# Mutating a minibinder against a response regulator receiver domain

The binder covers a helix and neighbouring loops on a response regulator receiver domain-containing protein from *Pelagibacterium luteolum*. This surface mixes exposed hydrophobic side chains with acidic ones. All structures and binding outcomes here come from computational prediction, not measurement.

Target sequence: MIRVLYVEDESLLAISVEEVMESEGYRVQLAHDGDEGLELASSFNPQIIVTDYMMPRLDGLSMVRKLREAGVTVPVIVTTAVPEESLSPELQEQYDIYLGKPFTDAEIIDALRRFNVTV

Starting binder, 93 residues: DRLDEVIDILKAFVDGPIDKDEQDEVLDLLEEEKDEVKEKYPHHPDLRMYIEFFTRLRDAFKRFVKDEDRDSRKRRFQRLIRIVELLKERLEQ

Predicted structure:
């Protein structure tokens, strides 16, 4: 199963989207903030990261930057209500797919399927 | 109310038979609650997100009733109960 680290601080969204991804055959690890995401990235060894952007203390794209600096190169989907055009080019370098909130089940699964990740 | 009734039916499905009339009742209750949220809060900034949660719940329920593995189905209904509880809490805020 493809391993997905899902970083989302809102419990209802986190649990419901985790269920959708697991039903599609992904192995999902939840992280509830960016610091937890950093810790779990090393122990879970994800093949894809799905992360919210606006989170307190450590936002999702700053988390990804820190992971990149530590040598983590896996594909990243950013999920956010912040318009993509308002993100700086530097921030846009941190993710591979932008997914606007709210998103449907089909949209998150289609985004995941765009990556050619070998099990 | 409606979400409490959904929770009660799902709890019965965890360890008991999955009755067809109760399956239809869950689907009807979710649709009715979704429609009520749309009617009462048509301009709420999170309305689209709530609609997606109801759609997600309906689709998950339809998948879970078809799961023939009893242990897997039990765990899935337990998770669905938790999701409905969280949705109910959020709608009450």
């Amino acid at each position: 199963m493809i391993r997905v680290l899902y970083v989302e601080d809102e419990s209802l969204l986190a649990i419901s989207v985790e269920e959708v991804m697991e039903s599609e055959g992904y192995r999902v690890q939840l992280a509830h903030d960016g610091d937890e995401g950093l810790e779990l990235a090393s122990s879970f060894n994800p093949q894809i990261i799905v992360t919210d952007y606006m989170m307190p203390r450590l936002d999702g794209l700053s988390m990804v930057r820190k992971l990149r600096e530590a040598g983590v190169t896996v594909p990243v989907i950013v999920t956010t209500a912040v318009p993509e055009e308002s993100l700086s080019p530097e921030l846009q370098e941190q993710y591979d797919i932008y997914l606007g909130k709210p998103f449907t089940d089909a949209e998150i699964i289609d985004a995941l399927r765009r990556f050619n990740v070998t099990v | 109310d409606r979400l409490d009734e959904v929770i009660d039916i799902l709890k019965a499905f965890v360890d008991g038979p999955i009755d067809k009339d109760e399956q239809d009742e869950v689907l009807d209750l979710l649709e009715e609650e979704k429609d009520e949220v749309k009617e009462k809060y048509p301009h709420h900034p999170d309305l689209r997100m709530y609609i997606e949660f109801f759609t997600r719940l309906r689709d998950a329920f339809k998948r879970f009733v078809k799961d023939e593995d009893r242990d897997s189905r039990k765990r899935r209904f337990q998770r669905l109960i938790r999701i409905v509880e969280l949705l109910k809490e959020r709608l009450e805020q």

The target helix presents L12, L13, I15, S16 and V20, along with acidic E19 and E22. Target E10 lies in a loop just before it, and the loop from P102 to T104 runs alongside, leading into D105. The binder meets this surface with its helices 3 and 4.

All mutations are in the binder. Each design is built on and compared with the template, the best design up to that point.

## E52F, R56V and L86Y

What happens when all three enter the starting binder? Predicted affinity decreases sharply, and the template stays.

In helix 3, E52 lies against target T104, while R56 packs on target S16 and V20, hydrogen-bonds to the F103 backbone and forms a salt bridge with D105. L86 in helix 4 covers target S11 and L12. The variant cannot be placed reliably. Valine cannot make arginine's polar bonds, a plausible cause, though either new ring could contribute.

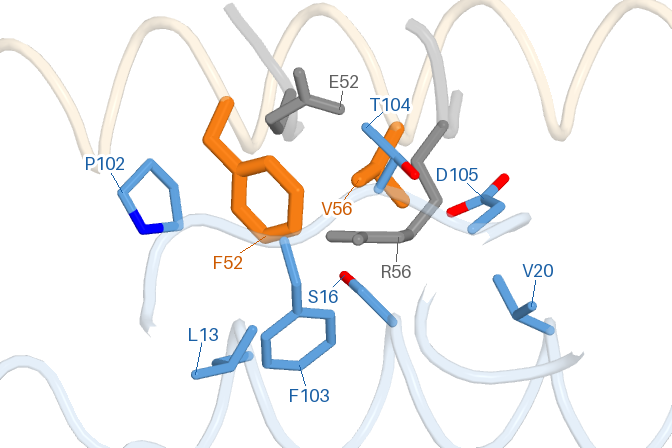
R56V and E52F near target S16, V20 and P102 to D105, with old side chains gray, new ones orange and target residues blue. These views use one predicted model apiece and draw its polar contacts as dashes; the text goes by what most predictions agree on, which may be fewer bonds.

## M49Y and F53M

How does moving a ring along helix 3 affect binding? This design is predicted to bind much more tightly and becomes the template.

M49 only grazes target P102, whereas Y49 packs on target L12 and L13 and hydrogen-bonds to E10. M53 keeps phenylalanine's contacts with those leucines, and R56 loses its packing on target D105. Tyrosine seems suited to a hydrophobic patch with an acidic edge, but neither mutation is tested alone.

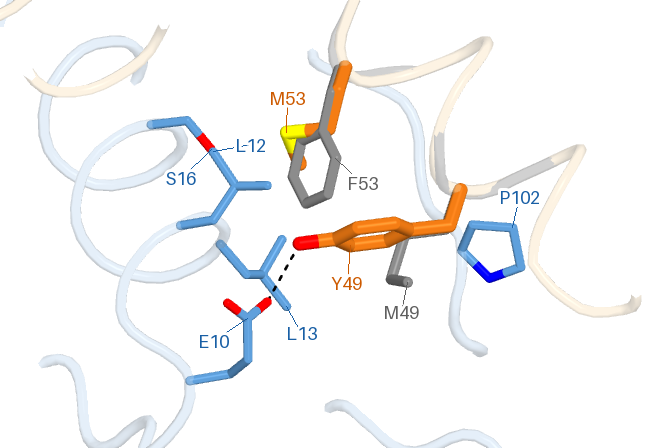
F53M and M49Y beside target E10, L12, L13, S16 and P102.

## E52I, R63H and R90Q

What follows from replacing these three charged residues? Predicted affinity increases, and all three mutations are carried forward.

E52 touches target F103 and T104 but puts negative charge near D105. I52 removes that charge and extends the packing to target P102. H63 gives up arginine's hydrogen bond to target S23, and Q90, in helix 4, trades a salt bridge with target E10 for contact with L12. Nearby, Y49 reaches target P102, M53 shifts from L13 to S16, and R56 gains a hydrogen bond to S16. Less repulsion and better loop packing may explain the shared gain.

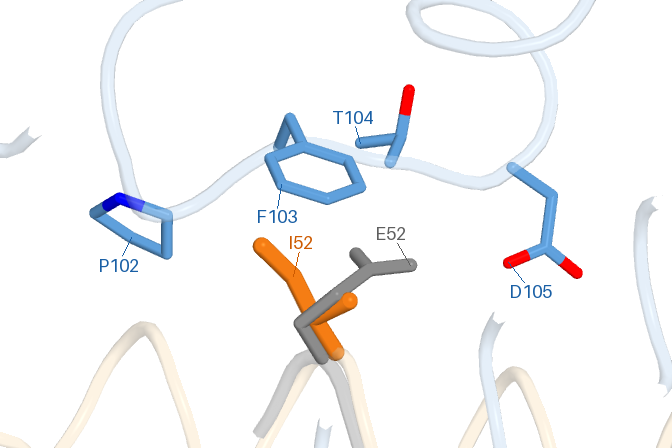
E52I beside target P102, F103, T104 and D105.

## R48Y, I52T and L87F

How does the template respond to two new rings and a threonine? It is predicted to bind far more weakly, so none is kept.

R48, in helix 3, hydrogen-bonds to the target P102 backbone, I52 covers the same loop, and L87 in helix 4 rests on target L12. No dependable complex emerges for the variant. Threonine offers less hydrophobic surface and the rings may crowd the interface, but these effects cannot be separated.

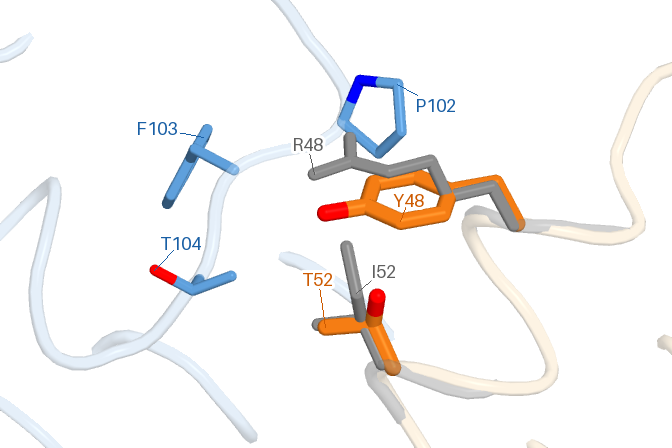
I52T and R48Y, overlaid on the template's pose, near target P102, F103 and T104.

## M53F, R56F and I83T

What do these mutations across helices 3 and 4 do? They cause a large decrease in predicted affinity and are dropped.

All three original residues meet target S16, with M53 also touching L12 and I83 touching I15. The variant's position is uncertain. Phenylalanine cannot reproduce R56's hydrogen bonds or its salt bridge to target D105, and threonine makes a hydrophobic contact site more polar. Either could matter.

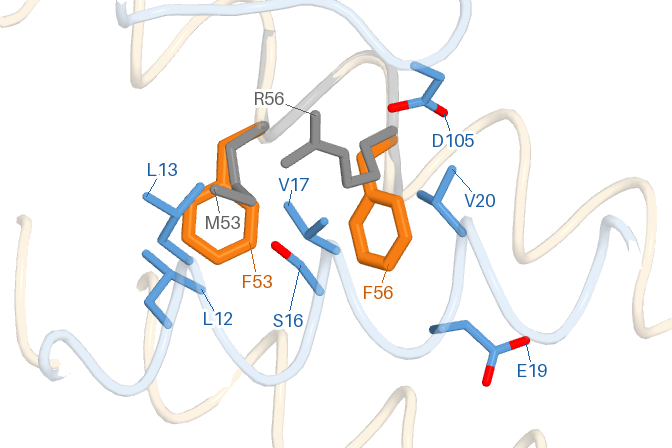
R56F and M53F, overlaid on the template's pose, near target L12, L13, S16, V20 and D105.

## E5R

Does reversing a charge in helix 1 matter? Predicted affinity is essentially unchanged, and the template keeps E5.

Neither side chain makes lasting contact with the target, so the new charge probably lies too far away to help.

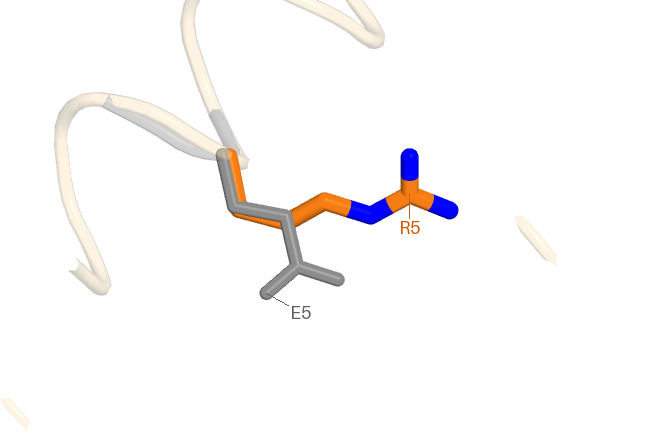
E5R, with no target residue close enough to be drawn.

## I52V, M53E and L86S

What is the effect of valine, glutamate and serine here? The design is predicted to bind much more weakly and is set aside.

I52 covers the target's P102 loop, and M53 and L86 both touch target L12. The model finds no convincing arrangement for the variant. Stripping hydrophobic cover from L12 while bringing an acid beside it is a likely liability.

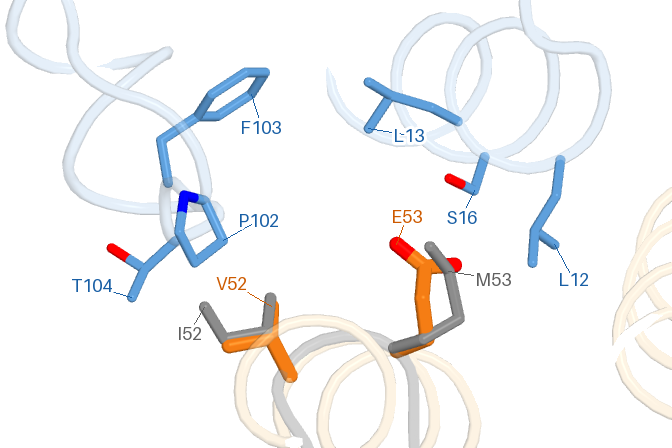
M53E and I52V, overlaid on the template's pose, near target L12, S16 and P102 to T104.

## R48Q

What does glutamine do at position 48? Predicted affinity stays about level, so R48 remains.

Q48 still packs on target P102 but loses the hydrogen bond to its backbone. That bond and the positive charge both appear dispensable.

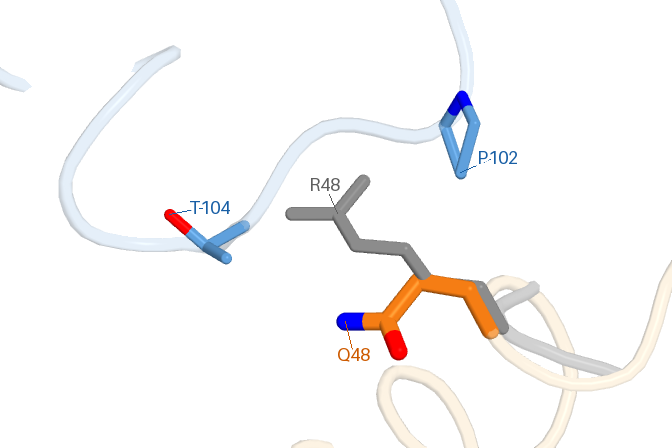
R48Q beside target P102 and T104.

## Y49L and F64R

How does the binder fare with these helix 3 rings replaced? Predicted affinity decreases steeply, and the template stands.

Y49 engages target E10, L12, L13 and P102, and F64 rests on target E19. Neither replacement holds a steady contact, so R64 finds no salt bridge despite the acidic surface. I52 also leaves target F103 and T104. Leucine may lack the ring's reach, although F64R could share responsibility.

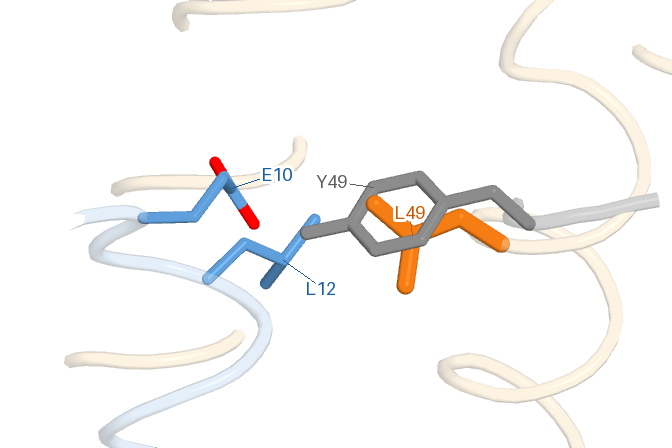
Y49L near target E10 and L12, with the old binder overlaid on the new pose.

## I52V, M53F and F64L

What comes of three hydrophobic exchanges in helix 3? The variant is predicted to bind far more weakly and is not kept.

V52 only brushes the target loop that I52 covers, and L64 loses F64's contact with target E19. F53 adds target L13 to methionine's contacts, but Y49 and Q90 leave target L12. A new salt bridge from binder R75 to target E22 evidently does not compensate. Shape seems to matter as well as hydrophobicity.

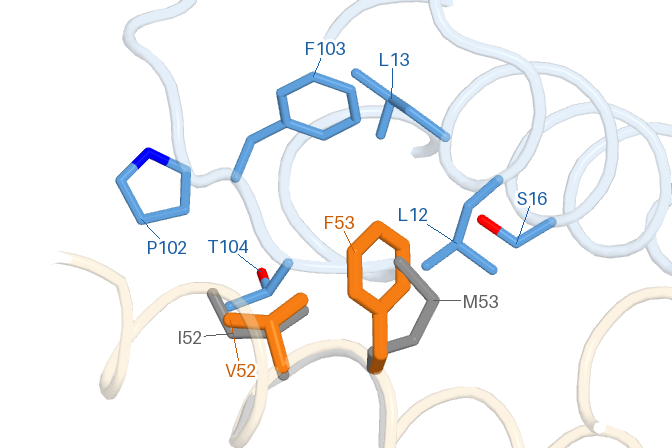
M53F and I52V near target L12, L13, S16 and P102 to T104.

## R76Q

What happens when this helix 4 arginine becomes neutral? Predicted affinity decreases greatly, so R76 stays.

R76 only skims target E19 and S23, yet the variant has no reliable placement. Those light contacts do not explain the loss. Longer-range attraction to the acidic surface may be involved.

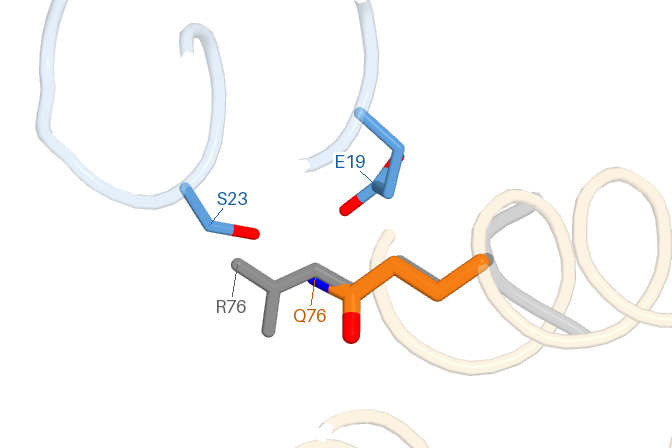
R76Q, overlaid on the template's pose, near target E19 and S23.

## Y49F and R79K

How do these two conservative mutations compare with the template? Predicted affinity hardly moves, and neither is adopted.

F49 loses the hydrogen bond to target E10 but keeps the packing on L12, L13 and P102. In helix 4, K79 preserves arginine's packing and its salt bridges to target E19 and E22, and adds one to E18. Unless the effects cancel, the ring at 49 and the charge at 79 seem to be what counts.

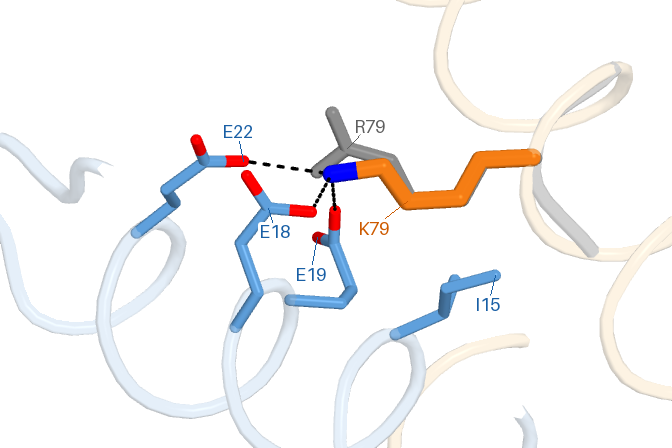
R79K among target I15, E18, E19 and E22.

## R79Y

What does tyrosine do at position 79? The design is predicted to bind much more weakly, and R79 is retained.

Arginine lies across target I15 and pairs with E19 and E22. With tyrosine, the binding mode is unresolved. Since the lysine design holds up, lost positive charge is the likely reason, perhaps compounded by the ring's bulk.

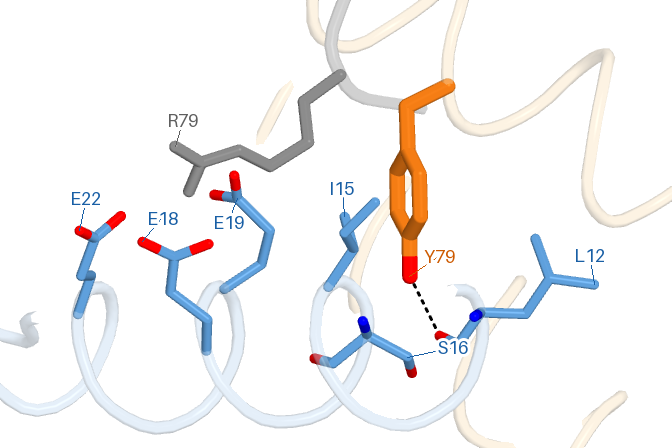
R79Y near target I15, E18, E19 and E22.

## R48Q, R56H and I83G

What results when glutamine, histidine and glycine arrive together? There is a large decrease in predicted affinity, leaving the template as it is.

The variant cannot be positioned with confidence. R48Q is neutral alone, which points toward the other two. Histidine is shorter than arginine and mostly uncharged, a poor partner for target D105. Glycine removes I83's packing on target I15 and S16 and may loosen helix 4.

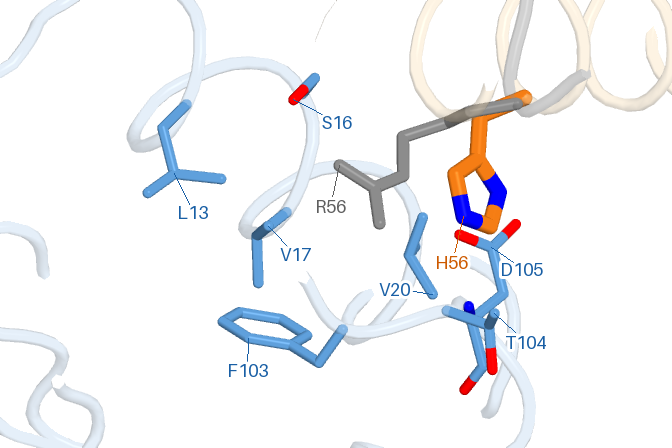
R56H, overlaid on the template's pose, near target S16, V20, F103 and D105.

## R48K, F64Y and I83P

How does this combination affect the complex? It is predicted to bind far more weakly and is discarded.

K48 keeps the packing on target P102 but not the backbone bond, and Y64 hydrogen-bonds to target E19 where F64 packs. P83 retains target I15 but loses S16. Binder Y49, I52 and M53 also lose contact with target P102, F103 and S16, respectively. Proline may distort helix 4, though its effect is not isolated.

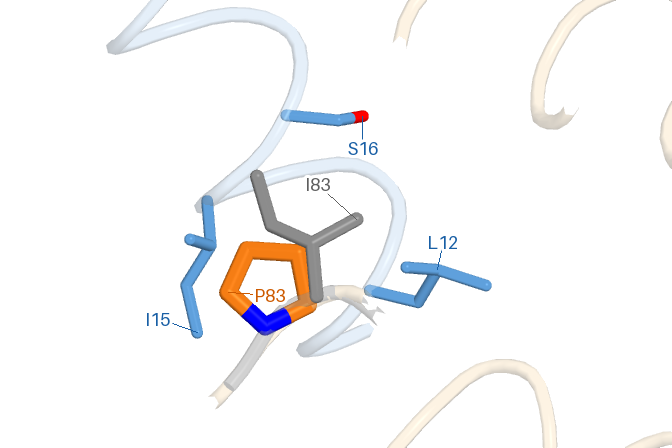
I83P beside target L12, I15 and S16.

## F64I

What does isoleucine do at position 64? Predicted affinity increases, and this design becomes the template.

Like phenylalanine, I64 packs on target E19, while binder R79 gains packing and a salt bridge with target E18. The compact, branched side chain may let the neighbouring residues settle better. Smaller size alone may not suffice, since L64 loses the E19 contact, albeit alongside other mutations.

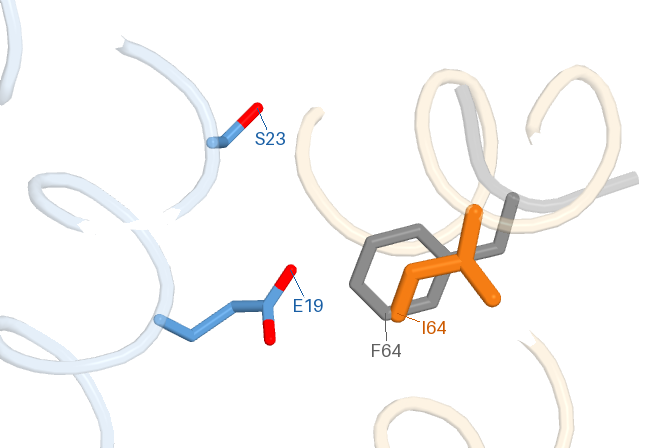
F64I near target E19 and S23.

## R56T, R76Y and R79H

What follows from replacing these three arginines? Predicted affinity decreases sharply, and the template is unchanged.

R56 pairs with target D105, R76 now with E19, and R79 with E18, E19 and E22. The variant yields no trustworthy complex. Losing these salt bridges probably explains it, in line with the single mutations at 76 and 79.

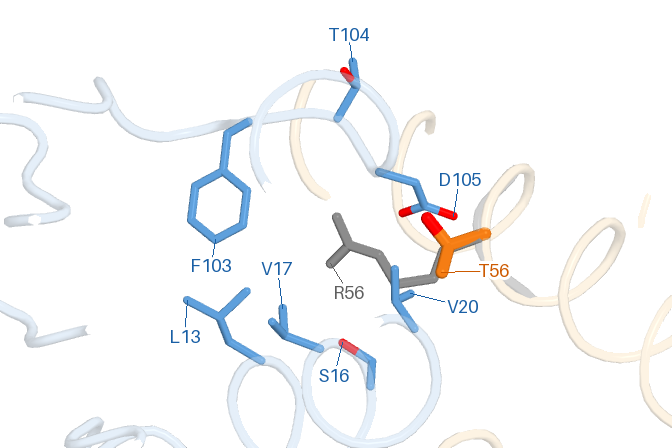
R56T, overlaid on the template's pose, near target S16, V20, F103 and D105.

## The resulting binder

The best design carries M49Y, E52I, F53M, R63H, F64I and R90Q. It is predicted to bind much more tightly than the starting binder, with a confidently modelled interface.

Final sequence: DRLDEVIDILKAFVDGPIDKDEQDEVLDLLEEEKDEVKEKYPHHPDLRYYIIMFTRLRDAFKHIVKDEDRDSRKRRFQRLIRIVELLKEQLEQ

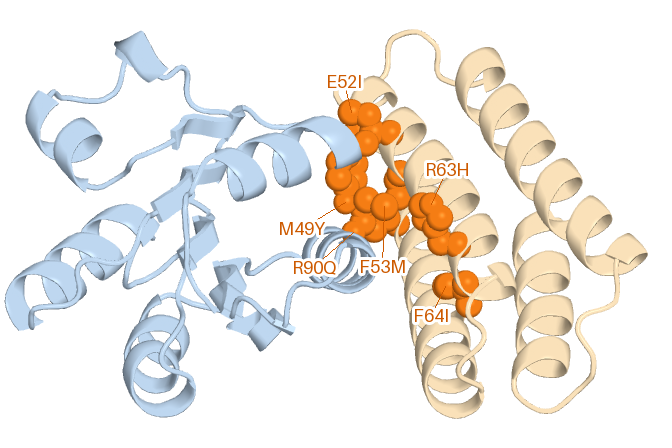
The whole final complex, with the target pale blue, the binder pale orange and side chains that differ from the start as orange spheres.

## What this target wants

The predictions favor hydrophobic packing flanked by positive charge. On the binder, they favor an aromatic ring at 49 over target L12, L13 and P102, isoleucine at 52 against the P102 to T104 loop, and isoleucine at 64 against E19. M53, I83, L86 and L87 complete the cover over target L12, I15 and S16, though their individual contributions are untested.

They also favor arginine at 76 and a long, positive side chain at 79, facing the target's glutamates. R56 links target S16, F103 and D105, and every design replacing it fares badly, always with other mutations present. Position 48 tolerates glutamine, and distant position 5 tolerates a charge reversal.

The predictions argue against neutralizing 56, 76 or 79, placing an acid at 52 or 53, shrinking the hydrophobic side chains at 49, 52, 83 and 86 or making them polar, and putting glycine or proline at 83 in helix 4.